Biochemist: The target is an AraC-type arabinose-binding/dimerisation domain-containing protein from Chloroflexota, possibly just one domain of it, and the binder is a nanobody.

Target sequence: MRIERADPTADKGWHAGPWNSNLTISVGYANEGVDDPHVHKRITEIYLVARGTSEMRVEQETVTLEAGDMIIIDPGEAHTFLSSSPEYFHFVVHVPGLSADEAHAERSSVSRSRLGLR

Starting nanobody: QVQLQESGGGLVQPGGSLRLSCAASGFDFSYYRMYWVRQAPEKGLEWVSTIRSDGSKIYYKDSVKGRFTVSRDNAKNTLYLQMNSLKPEDAAQYYCARRDSYFDDDYYRGQGTQVTVSS

Predicted starting complex, target first:
């Protein structure tokens, strides 16, 4: 048995992945819906909202997520968060889980204009 | 690219006050949670304070609670740290910081500003 505890003073963090466990996925969390606009070439991202609300932009579509909601972002789908409520919390799962170097190499920043944002 | 520039450090007596400022550019400042961290000689980087992107949540290291106040002005892209009742143990290089969005152990930070507390 293993317990990983979120740090409420940080915006986000990683609980577990291939670097510190036998998992083939990576599991993280966030206290705030914030990220640079980006796209993954290999990773499917799964967001699981545990508390509060957020707005995401995925390509040209804006969606609102609430506690109990899940969203799956396929590889090649550019996305970012637009806002979140003060009590917001989510888990994120990467499939597959990659090493830090591999994850960095497959992730690309995108412009706000790719998402139809100013 | 992310640019952070700290200022406002100096020499003060115990019990004195300083106000640090941090000018941010190269990113949407109002979108990000911001941090103050510090480093004393031959010590690791120590977290001091966190402020949410909209200012709605603020956290302090226990040893500075009640003495330090973090604030932000999103219209001016500036982060502040008001430090009152300074103690010798507060002496350090102070950094304004933003986390790397992917690697949570890394900080984007500036060159820092020195706070010296002497009797």
């Amino acid at each position: 048995m293993r317990i990983e505890r979120a740090d409420p003073t940080a915006d986000k963090g990683w609980h577990a992945g291939p670097w510190n466990s036998n998992l083939t996925i990576s599991v993280g969390y966030a206290n705030e819906g914030v990220d640079d606009p980006h796209v993954h070439k290999r990773i499917t991202e799964i967001y699981l909202v545990a508390r509060g609300t957020s707005e995401m932009r995925v390509e040209q579509e804006t969606v609102t997520l609430e506690a109990g909601d899940m969203i799956i972002i396929d590889p090649g789908e550019a996305h970012t968060f637009l806002s979140s409520s003060p009590e917001y919390f989510h888990f994120v799962v990467h499939v597959p889980g990659l090493s830090a170097d591999e994850a960095h190499a497959e992730r690309s920043s995108v412009s706000r204009s790719r998402l139809g944002l100013r | 690219q992310v640019q952070l520039q700290e200022s406002g450090g100096g020499l003060v007596q115990p019990g004195g006050s300083l106000r640090l400022s941090c000018a941010a550019s190269g990113f949407d400042f109002s979108y990000y949670r911001m941090y103050w961290v510090r480093q004393a000689p031959e010590k690791g980087l120590e977290w001091v304070s966190t402020i949410r992107s909209d200012g709605s949540k603020i956290y302090y290291k226990d040893s500075v609670k009640g003495r330090f106040t973090v604030s932000r002005d999103n219209a001016k892209n500036t982060l502040y740290l008001q430090m009152n009742s300074l103690k010798p143990e507060d002496a350090a290089q102070y950094y304004c910081a933003r986390r790397d969005s992917y690697f949570d152990d890394d900080y984007y930070r500036g060159q820092g500003t020195q706070v010296t507390v002497s009797s």

Where do they meet?

Structural biologist: The structures and binding changes here are all computed predictions, not observations. Numbering runs sequentially along each chain, without an antibody scheme. The site takes in the target's loop and strand from Pro8 to Trp14, an acidic loop from Glu32 to Asp36, the stretch around Ser84, and a helix bearing Ala100 and His104.

Biochemist: Each variant is made from the best design so far, the incumbent, and compared with it. What does F103W do?

Structural biologist: Phe103 in CDR3 rests against target Ala100 and His104. The replacement is predicted to boost binding, giving a new incumbent. Tryptophan reaches target Trp14, Trp19 and Ser99 as well as Ala100, so its larger ring probably fills this aromatic patch better.

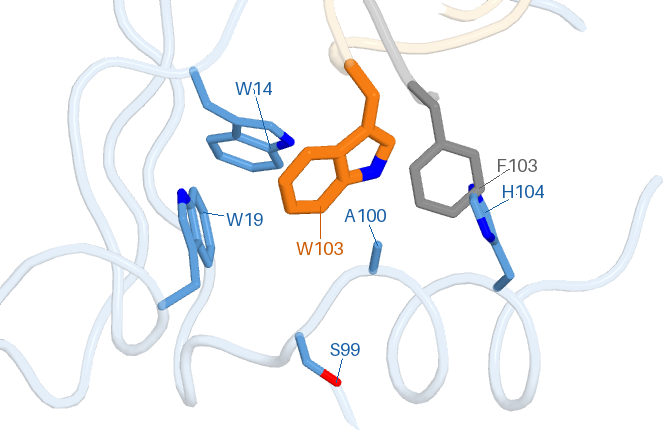
F103W beside target Trp14, Trp19, Ala100 and His104, with the old side chain gray, the new one orange and target residues blue. Each close-up shows one of several predicted models, with close polar atoms joined by dashes; the discussion ignores those that don't recur across predictions.

Biochemist: And R52D, in CDR2?

Structural biologist: Arg52 forms a salt bridge with target Glu32, hydrogen-bonds to Ser84 and the Ser85 backbone, and touches Pro86. Predicted binding is sharply reduced, so arginine stays. No reliable pose emerges, but aspartate would plausibly turn attraction to Glu32 into repulsion.

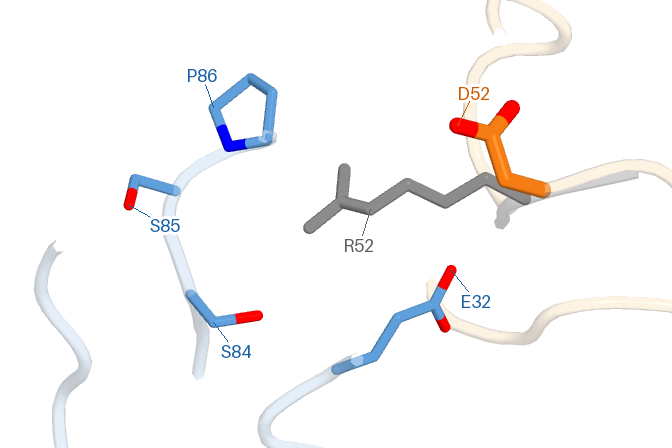
R52D with target Glu32, Ser84, Ser85 and Pro86.

Biochemist: What about Y59R?

Structural biologist: Tyr59 in CDR2 lies against target Pro8 and Thr9. Arginine is predicted to diminish binding greatly. The variant cannot be placed with confidence, though a flat ring presumably covers proline better than a flexible, charged chain does.

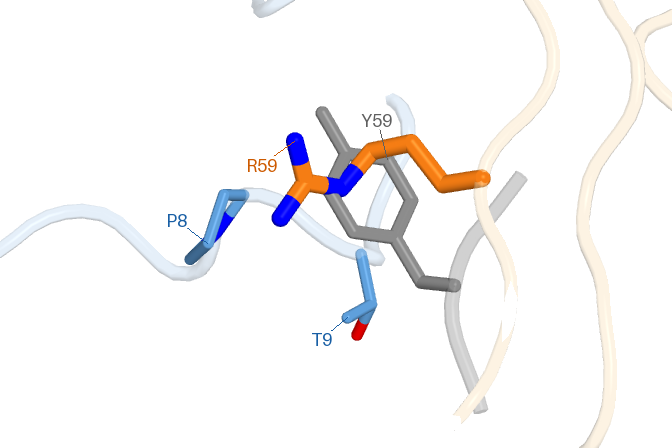
Y59R with target Pro8 and Thr9.

Biochemist: How does R52S/Y102Q fare?

Structural biologist: Arg52 pairs with target Glu32, while Tyr102 in CDR3 lies along target Lys12, Gly13 and Trp14. Predicted binding is reduced, and neither replacement is kept. The geometry is uncertain. Losing the salt bridge may contribute, but the two effects cannot be separated.

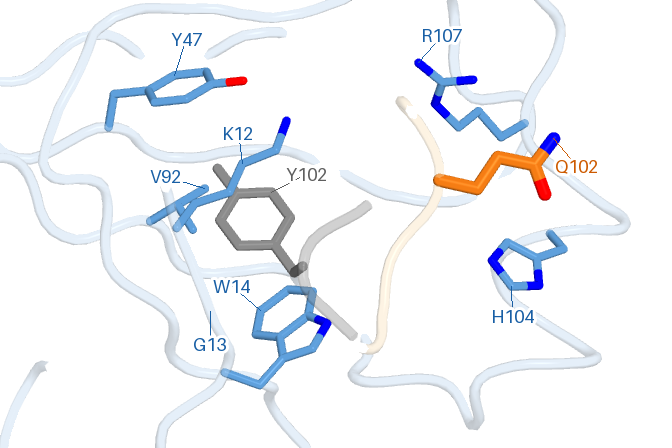
Y102Q, laid onto the earlier design's pose, with target residues including Lys12, Gly13 and Trp14.

Biochemist: What happens with D100Y?

Structural biologist: Asp100 in CDR3 has no lasting contact with the target. Predicted binding is improved, and this variant becomes the incumbent. Tyrosine only grazes target Asp36 and Arg107, while binder Tyr102 and Asp106 gain hydrogen bonds to target His90 and His104, respectively. Removing a negative charge near the acidic loop may matter more than the ring's own contacts.

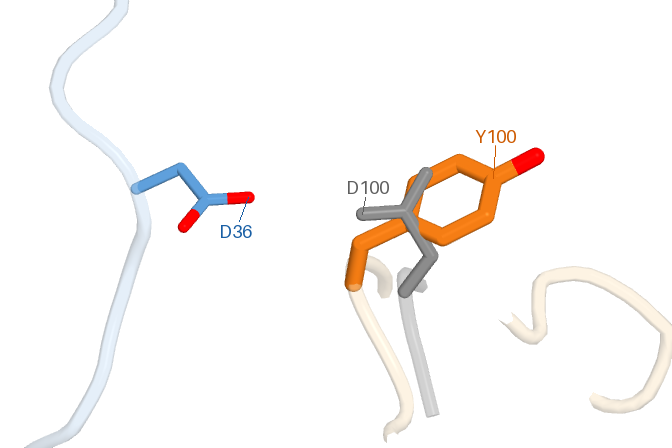
D100Y with target Asp36.

Biochemist: And W103N?

Structural biologist: Trp103 now sits among target Trp14, Trp19, Ser99, Ala100, Ala103 and His104. The replacement is predicted to diminish binding, so tryptophan remains. Asparagine hydrogen-bonds to Trp14, but that apparently cannot repay the lost nonpolar surface. Binder Asp106 also loses its bond to target His104.

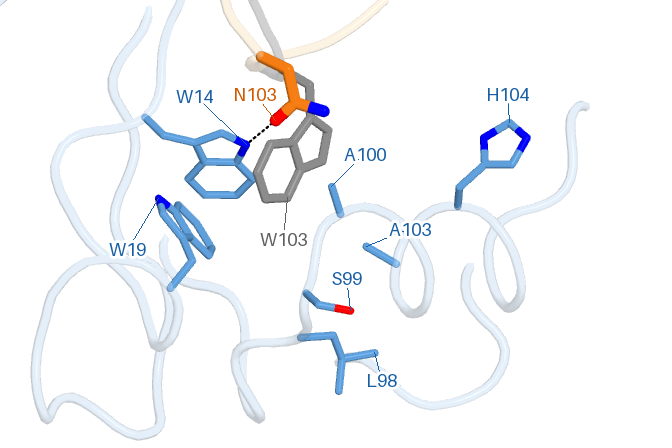
W103N with target Trp14, Trp19, Ala100 and His104.

Biochemist: What does R33A do in CDR1?

Structural biologist: Arg33 hydrogen-bonds to the backbone of target Pro8 and Ala10, touches Ala10 and Asp11, and forms a salt bridge with Glu32. Alanine is predicted to boost binding and joins the incumbent. It touches only target Asp11. Binder Arg52 trades target Pro86 for Asn31, and binder Lys57 gains a salt bridge to target Glu87, although binder Arg99 loses one to Asp11. Perhaps a small residue lets the neighbouring loops settle better; a long list of contacts need not make a side chain favorable.

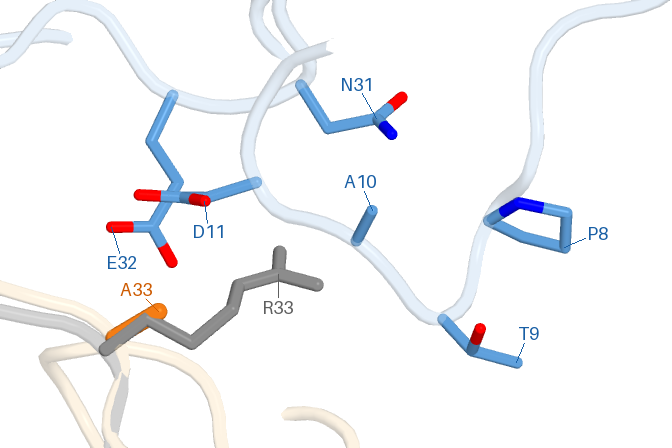
R33A with target Pro8, Ala10, Asp11 and Glu32.

Biochemist: What if Y100D puts the aspartate back?

Structural biologist: Tyr100 brushes target Asp35, Asp36 and Arg107. Predicted binding is reduced, so tyrosine stays. Aspartate brings its negative charge close to Asp36, which supports repulsion as the explanation. Binder Trp103 also loses contact with target His104.

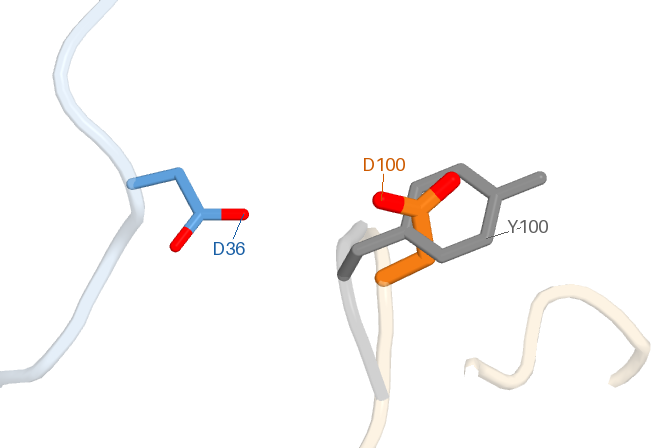
Y100D with target Asp36.

Biochemist: And Y102G?

Structural biologist: Tyr102 contacts target Lys12, Gly13, Trp14, Tyr29 and Val92, with a hydrogen bond to His90 and a backbone-to-backbone one to Trp14. Predicted binding is essentially unchanged, and the incumbent stands. Glycine merely skims target Lys12 to Trp14, but binder Arg99 regains its salt bridge to target Asp11. That may compensate, or the ring may contribute less than its contacts suggest.

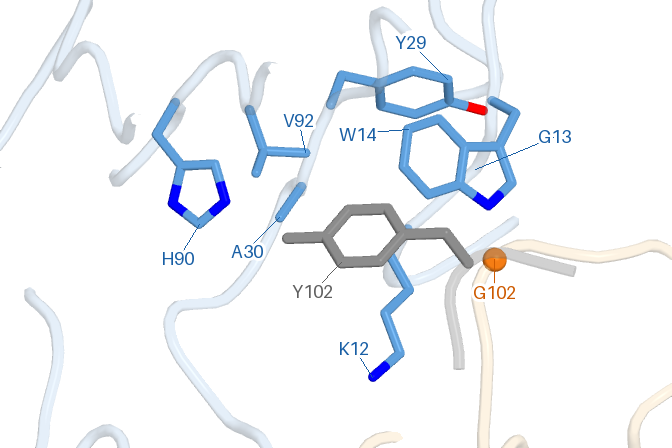
Y102G with target Lys12, Gly13, Trp14, Tyr29, His90 and Val92.

Biochemist: How about W103Y?

Structural biologist: Trp103 nestles against target Trp14, Trp19, Ser99, Ala100 and His104. Tyrosine is predicted to diminish binding greatly. It keeps most of those neighbours and hydrogen-bonds to target His94, but the nanobody shifts. Binder Tyr32 loses target Val34 and Asp35, and binder Lys57 loses target Glu87. Accommodating tyrosine seems to cost contacts elsewhere, despite some gains by binder Tyr31.

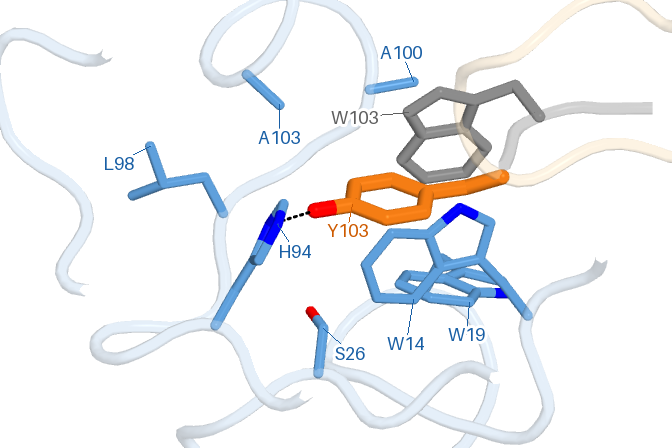
W103Y with target Trp14, Trp19, Ser26, His94 and Ala100.

Biochemist: What does Y35L do?

Structural biologist: Tyr35 in CDR1 leans on target Ala10 and Asp11, hydrogen-bonding to both the backbone and side chain of Asp11. Predicted binding is sharply reduced. Leucine makes no persistent contact, and binder Ala33 also loses touch with Asp11. Leucine probably lacks both the reach and the hydroxyl this spot needs.

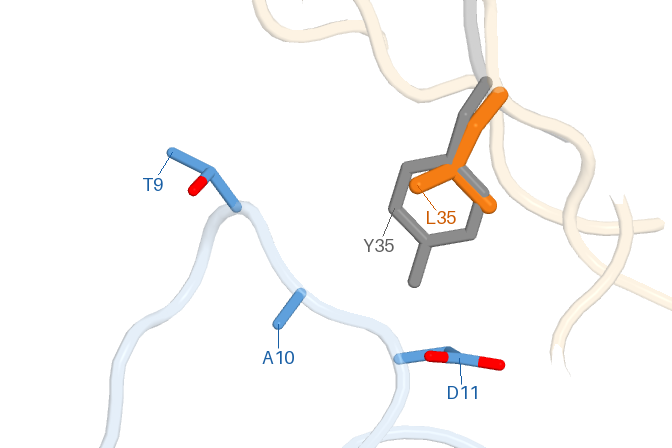
Y35L with target Thr9, Ala10 and Asp11.

Biochemist: And D106S?

Structural biologist: Asp106 in CDR3 hydrogen-bonds to target His104. Serine is predicted to diminish binding strongly. It finds no stable partner on the target, and binder Trp103 loses His104 too. The longer, charged aspartate may hold this part of CDR3 against the helix.

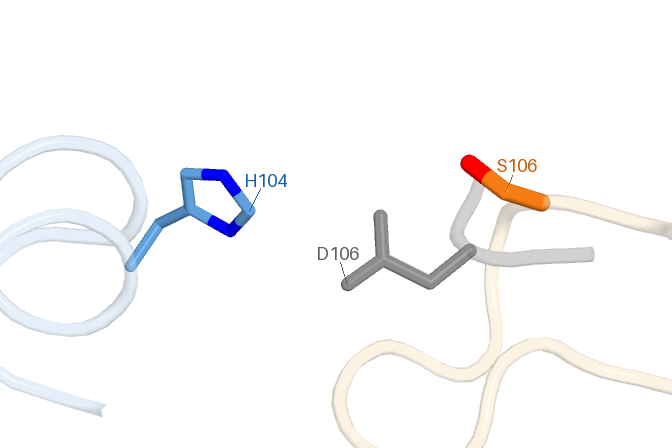
D106S with target His104.

Biochemist: What about Y35R?

Structural biologist: The incumbent still has Tyr35, touching target Ala10 and bonded to Asp11. Predicted binding is greatly reduced, with no dependable pose to inspect. Arginine might seem a natural partner for aspartate, but opposite charge apparently cannot substitute for tyrosine's shape and hydroxyl placement.

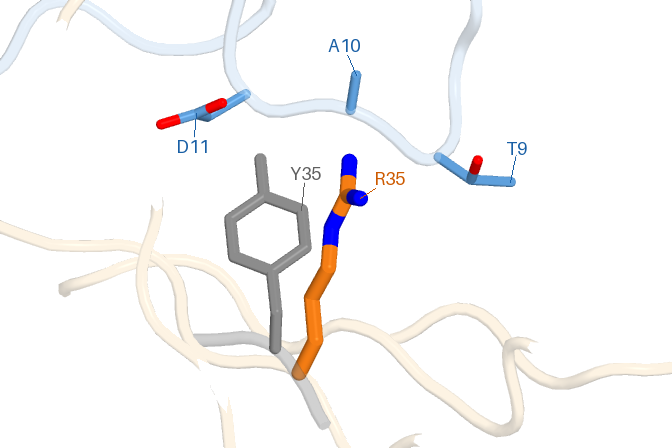
Y35R with target Thr9, Ala10 and Asp11.

Biochemist: How does Y108L fare?

Structural biologist: Tyr108 in CDR3 makes only glancing contact with target Asp36. Leucine is predicted to diminish binding sharply. It has no lasting target contact, and binder Tyr32 and Tyr102 lose hydrogen bonds to the backbone of target Asp35 and Trp14, respectively. The ring's direct contact doesn't explain so large an effect; it may brace the binding loops.

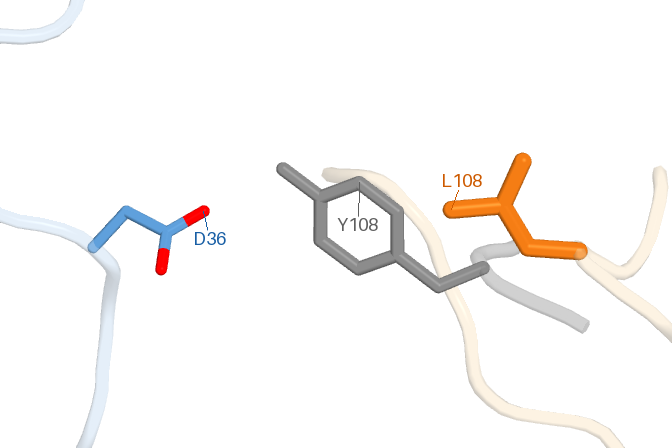
Y108L with target Asp36.

Biochemist: And W103L?

Structural biologist: Trp103 spans the patch from target Trp14 and Trp19 to Ala100 and His104. Predicted binding is greatly reduced, and no trustworthy pose results. Being hydrophobic seems insufficient here without the breadth of the indole ring.

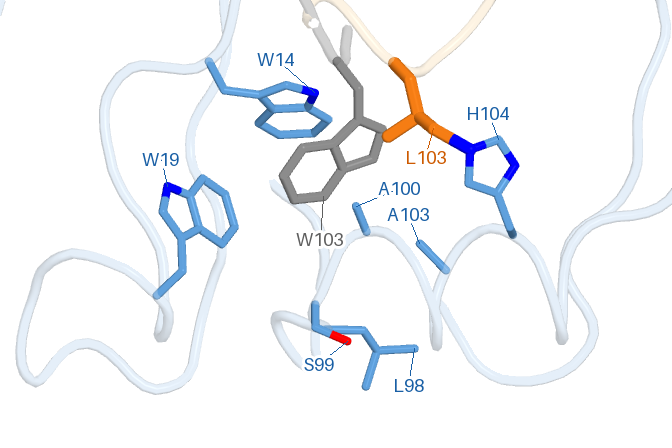
W103L with target Trp14, Trp19, Ala100 and His104.

Biochemist: What happens with R52K?

Structural biologist: Arg52 now touches target Asn31 and Glu32, hydrogen-bonding to the former's backbone and forming a salt bridge with the latter. Predicted binding is about unchanged, so the incumbent keeps arginine. Lysine preserves both bonds, although binder Lys57 loses target Glu87. Positive charge on a long chain is probably what counts.

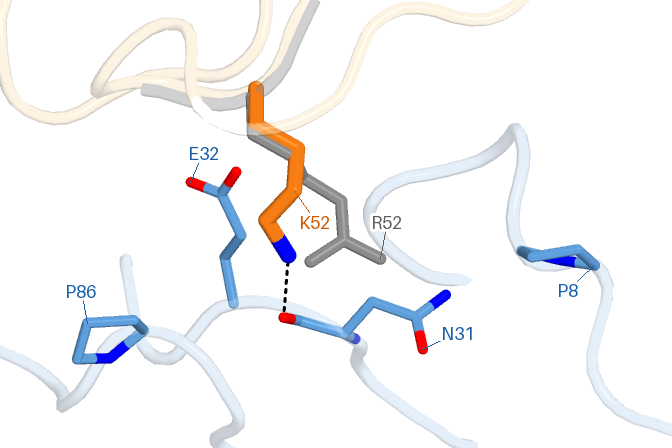
R52K with target Pro8, Asn31, Glu32 and Pro86.

Biochemist: And Y35N?

Structural biologist: Tyr35 lies against target Ala10 and hydrogen-bonds to Asp11, as before. Asparagine is predicted to diminish binding greatly, and the variant's placement is uncertain. Asparagine can form hydrogen bonds but is probably too short to make these.

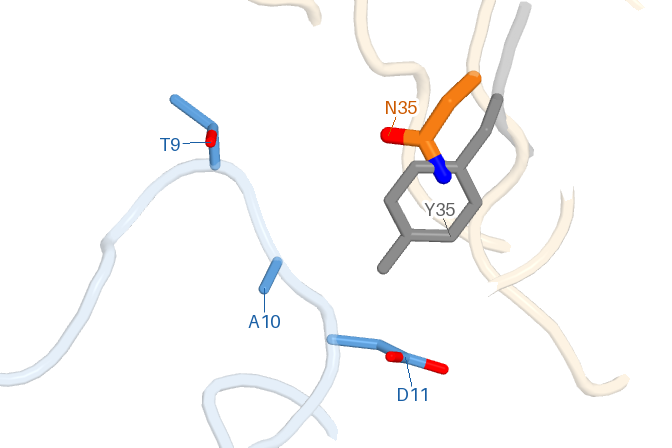
Y35N with target Thr9, Ala10 and Asp11.

Biochemist: What about Y31R/Y102S?

Structural biologist: Tyr31 in CDR1 touches target Leu82 and hydrogen-bonds to its backbone. Tyr102 covers target Lys12 to Trp14, Tyr29 and Val92, and bonds to His90. Predicted binding is improved, and both replacements enter the incumbent. Arg31 hydrogen-bonds to the backbone of target Gly33, Phe81 and Leu82 and rests against Val34 and Leu82. Ser102 keeps contact with target Gly13 and Trp14, while binder Trp103 loses target His104. Arginine's hydrogen-bond donors may suit exposed backbone carbonyls, but neither replacement appears alone, so neither can take the credit.

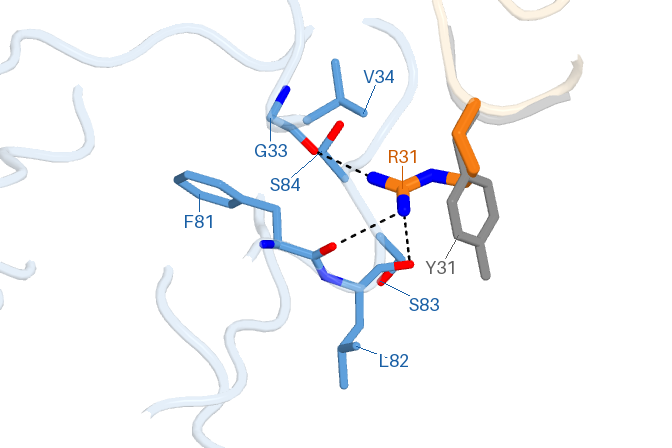
Y31R with target Gly33, Val34, Phe81 and Leu82.

Biochemist: Which design comes out best overall?

Structural biologist: The one carrying Y31R/R33A/D100Y/Y102S/F103W. Its predicted binding is greatly improved over the start, and its interface is modelled with confidence.

Final sequence: QVQLQESGGGLVQPGGSLRLSCAASGFDFSRYAMYWVRQAPEKGLEWVSTIRSDGSKIYYKDSVKGRFTVSRDNAKNTLYLQMNSLKPEDAAQYYCARRYSSWDDDYYRGQGTQVTVSS

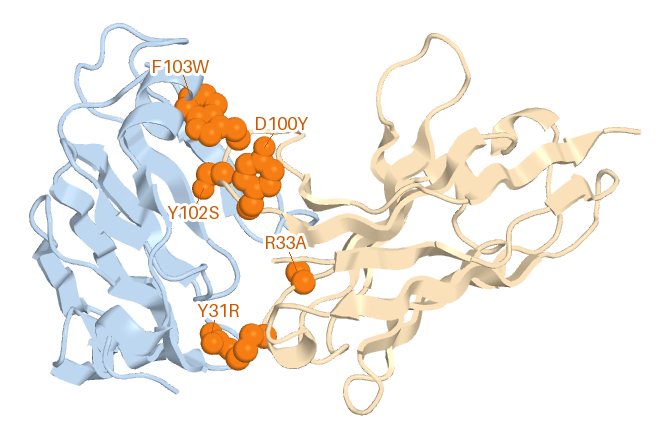
The whole final complex, with the target pale blue, the binder pale orange and side chains that differ from the start as orange spheres.

Biochemist: So what does this target want from a binder?

Structural biologist: The predictions favor tryptophan at binder position 103, against target Trp14, Trp19 and Ala100, and tyrosine at 35, hydrogen-bonded to target Asp11. Every alternative at either position fares worse. They also favor arginine or lysine at 52 for target Glu32, tyrosine at 59 over target Pro8 and Thr9, aspartate at 106 for target His104, and tyrosine at 108, perhaps as loop support.

Elsewhere on the binder, small can suffice: alanine is preferred to arginine at 33, and 102 tolerates glycine and does well as serine when paired with Arg31. The predictions argue against aspartate at 52 or 100, near the target's acidic loop, and against exchanging the rings at 35, 59, 103 and 108 on the strength of charge or hydrophobicity alone.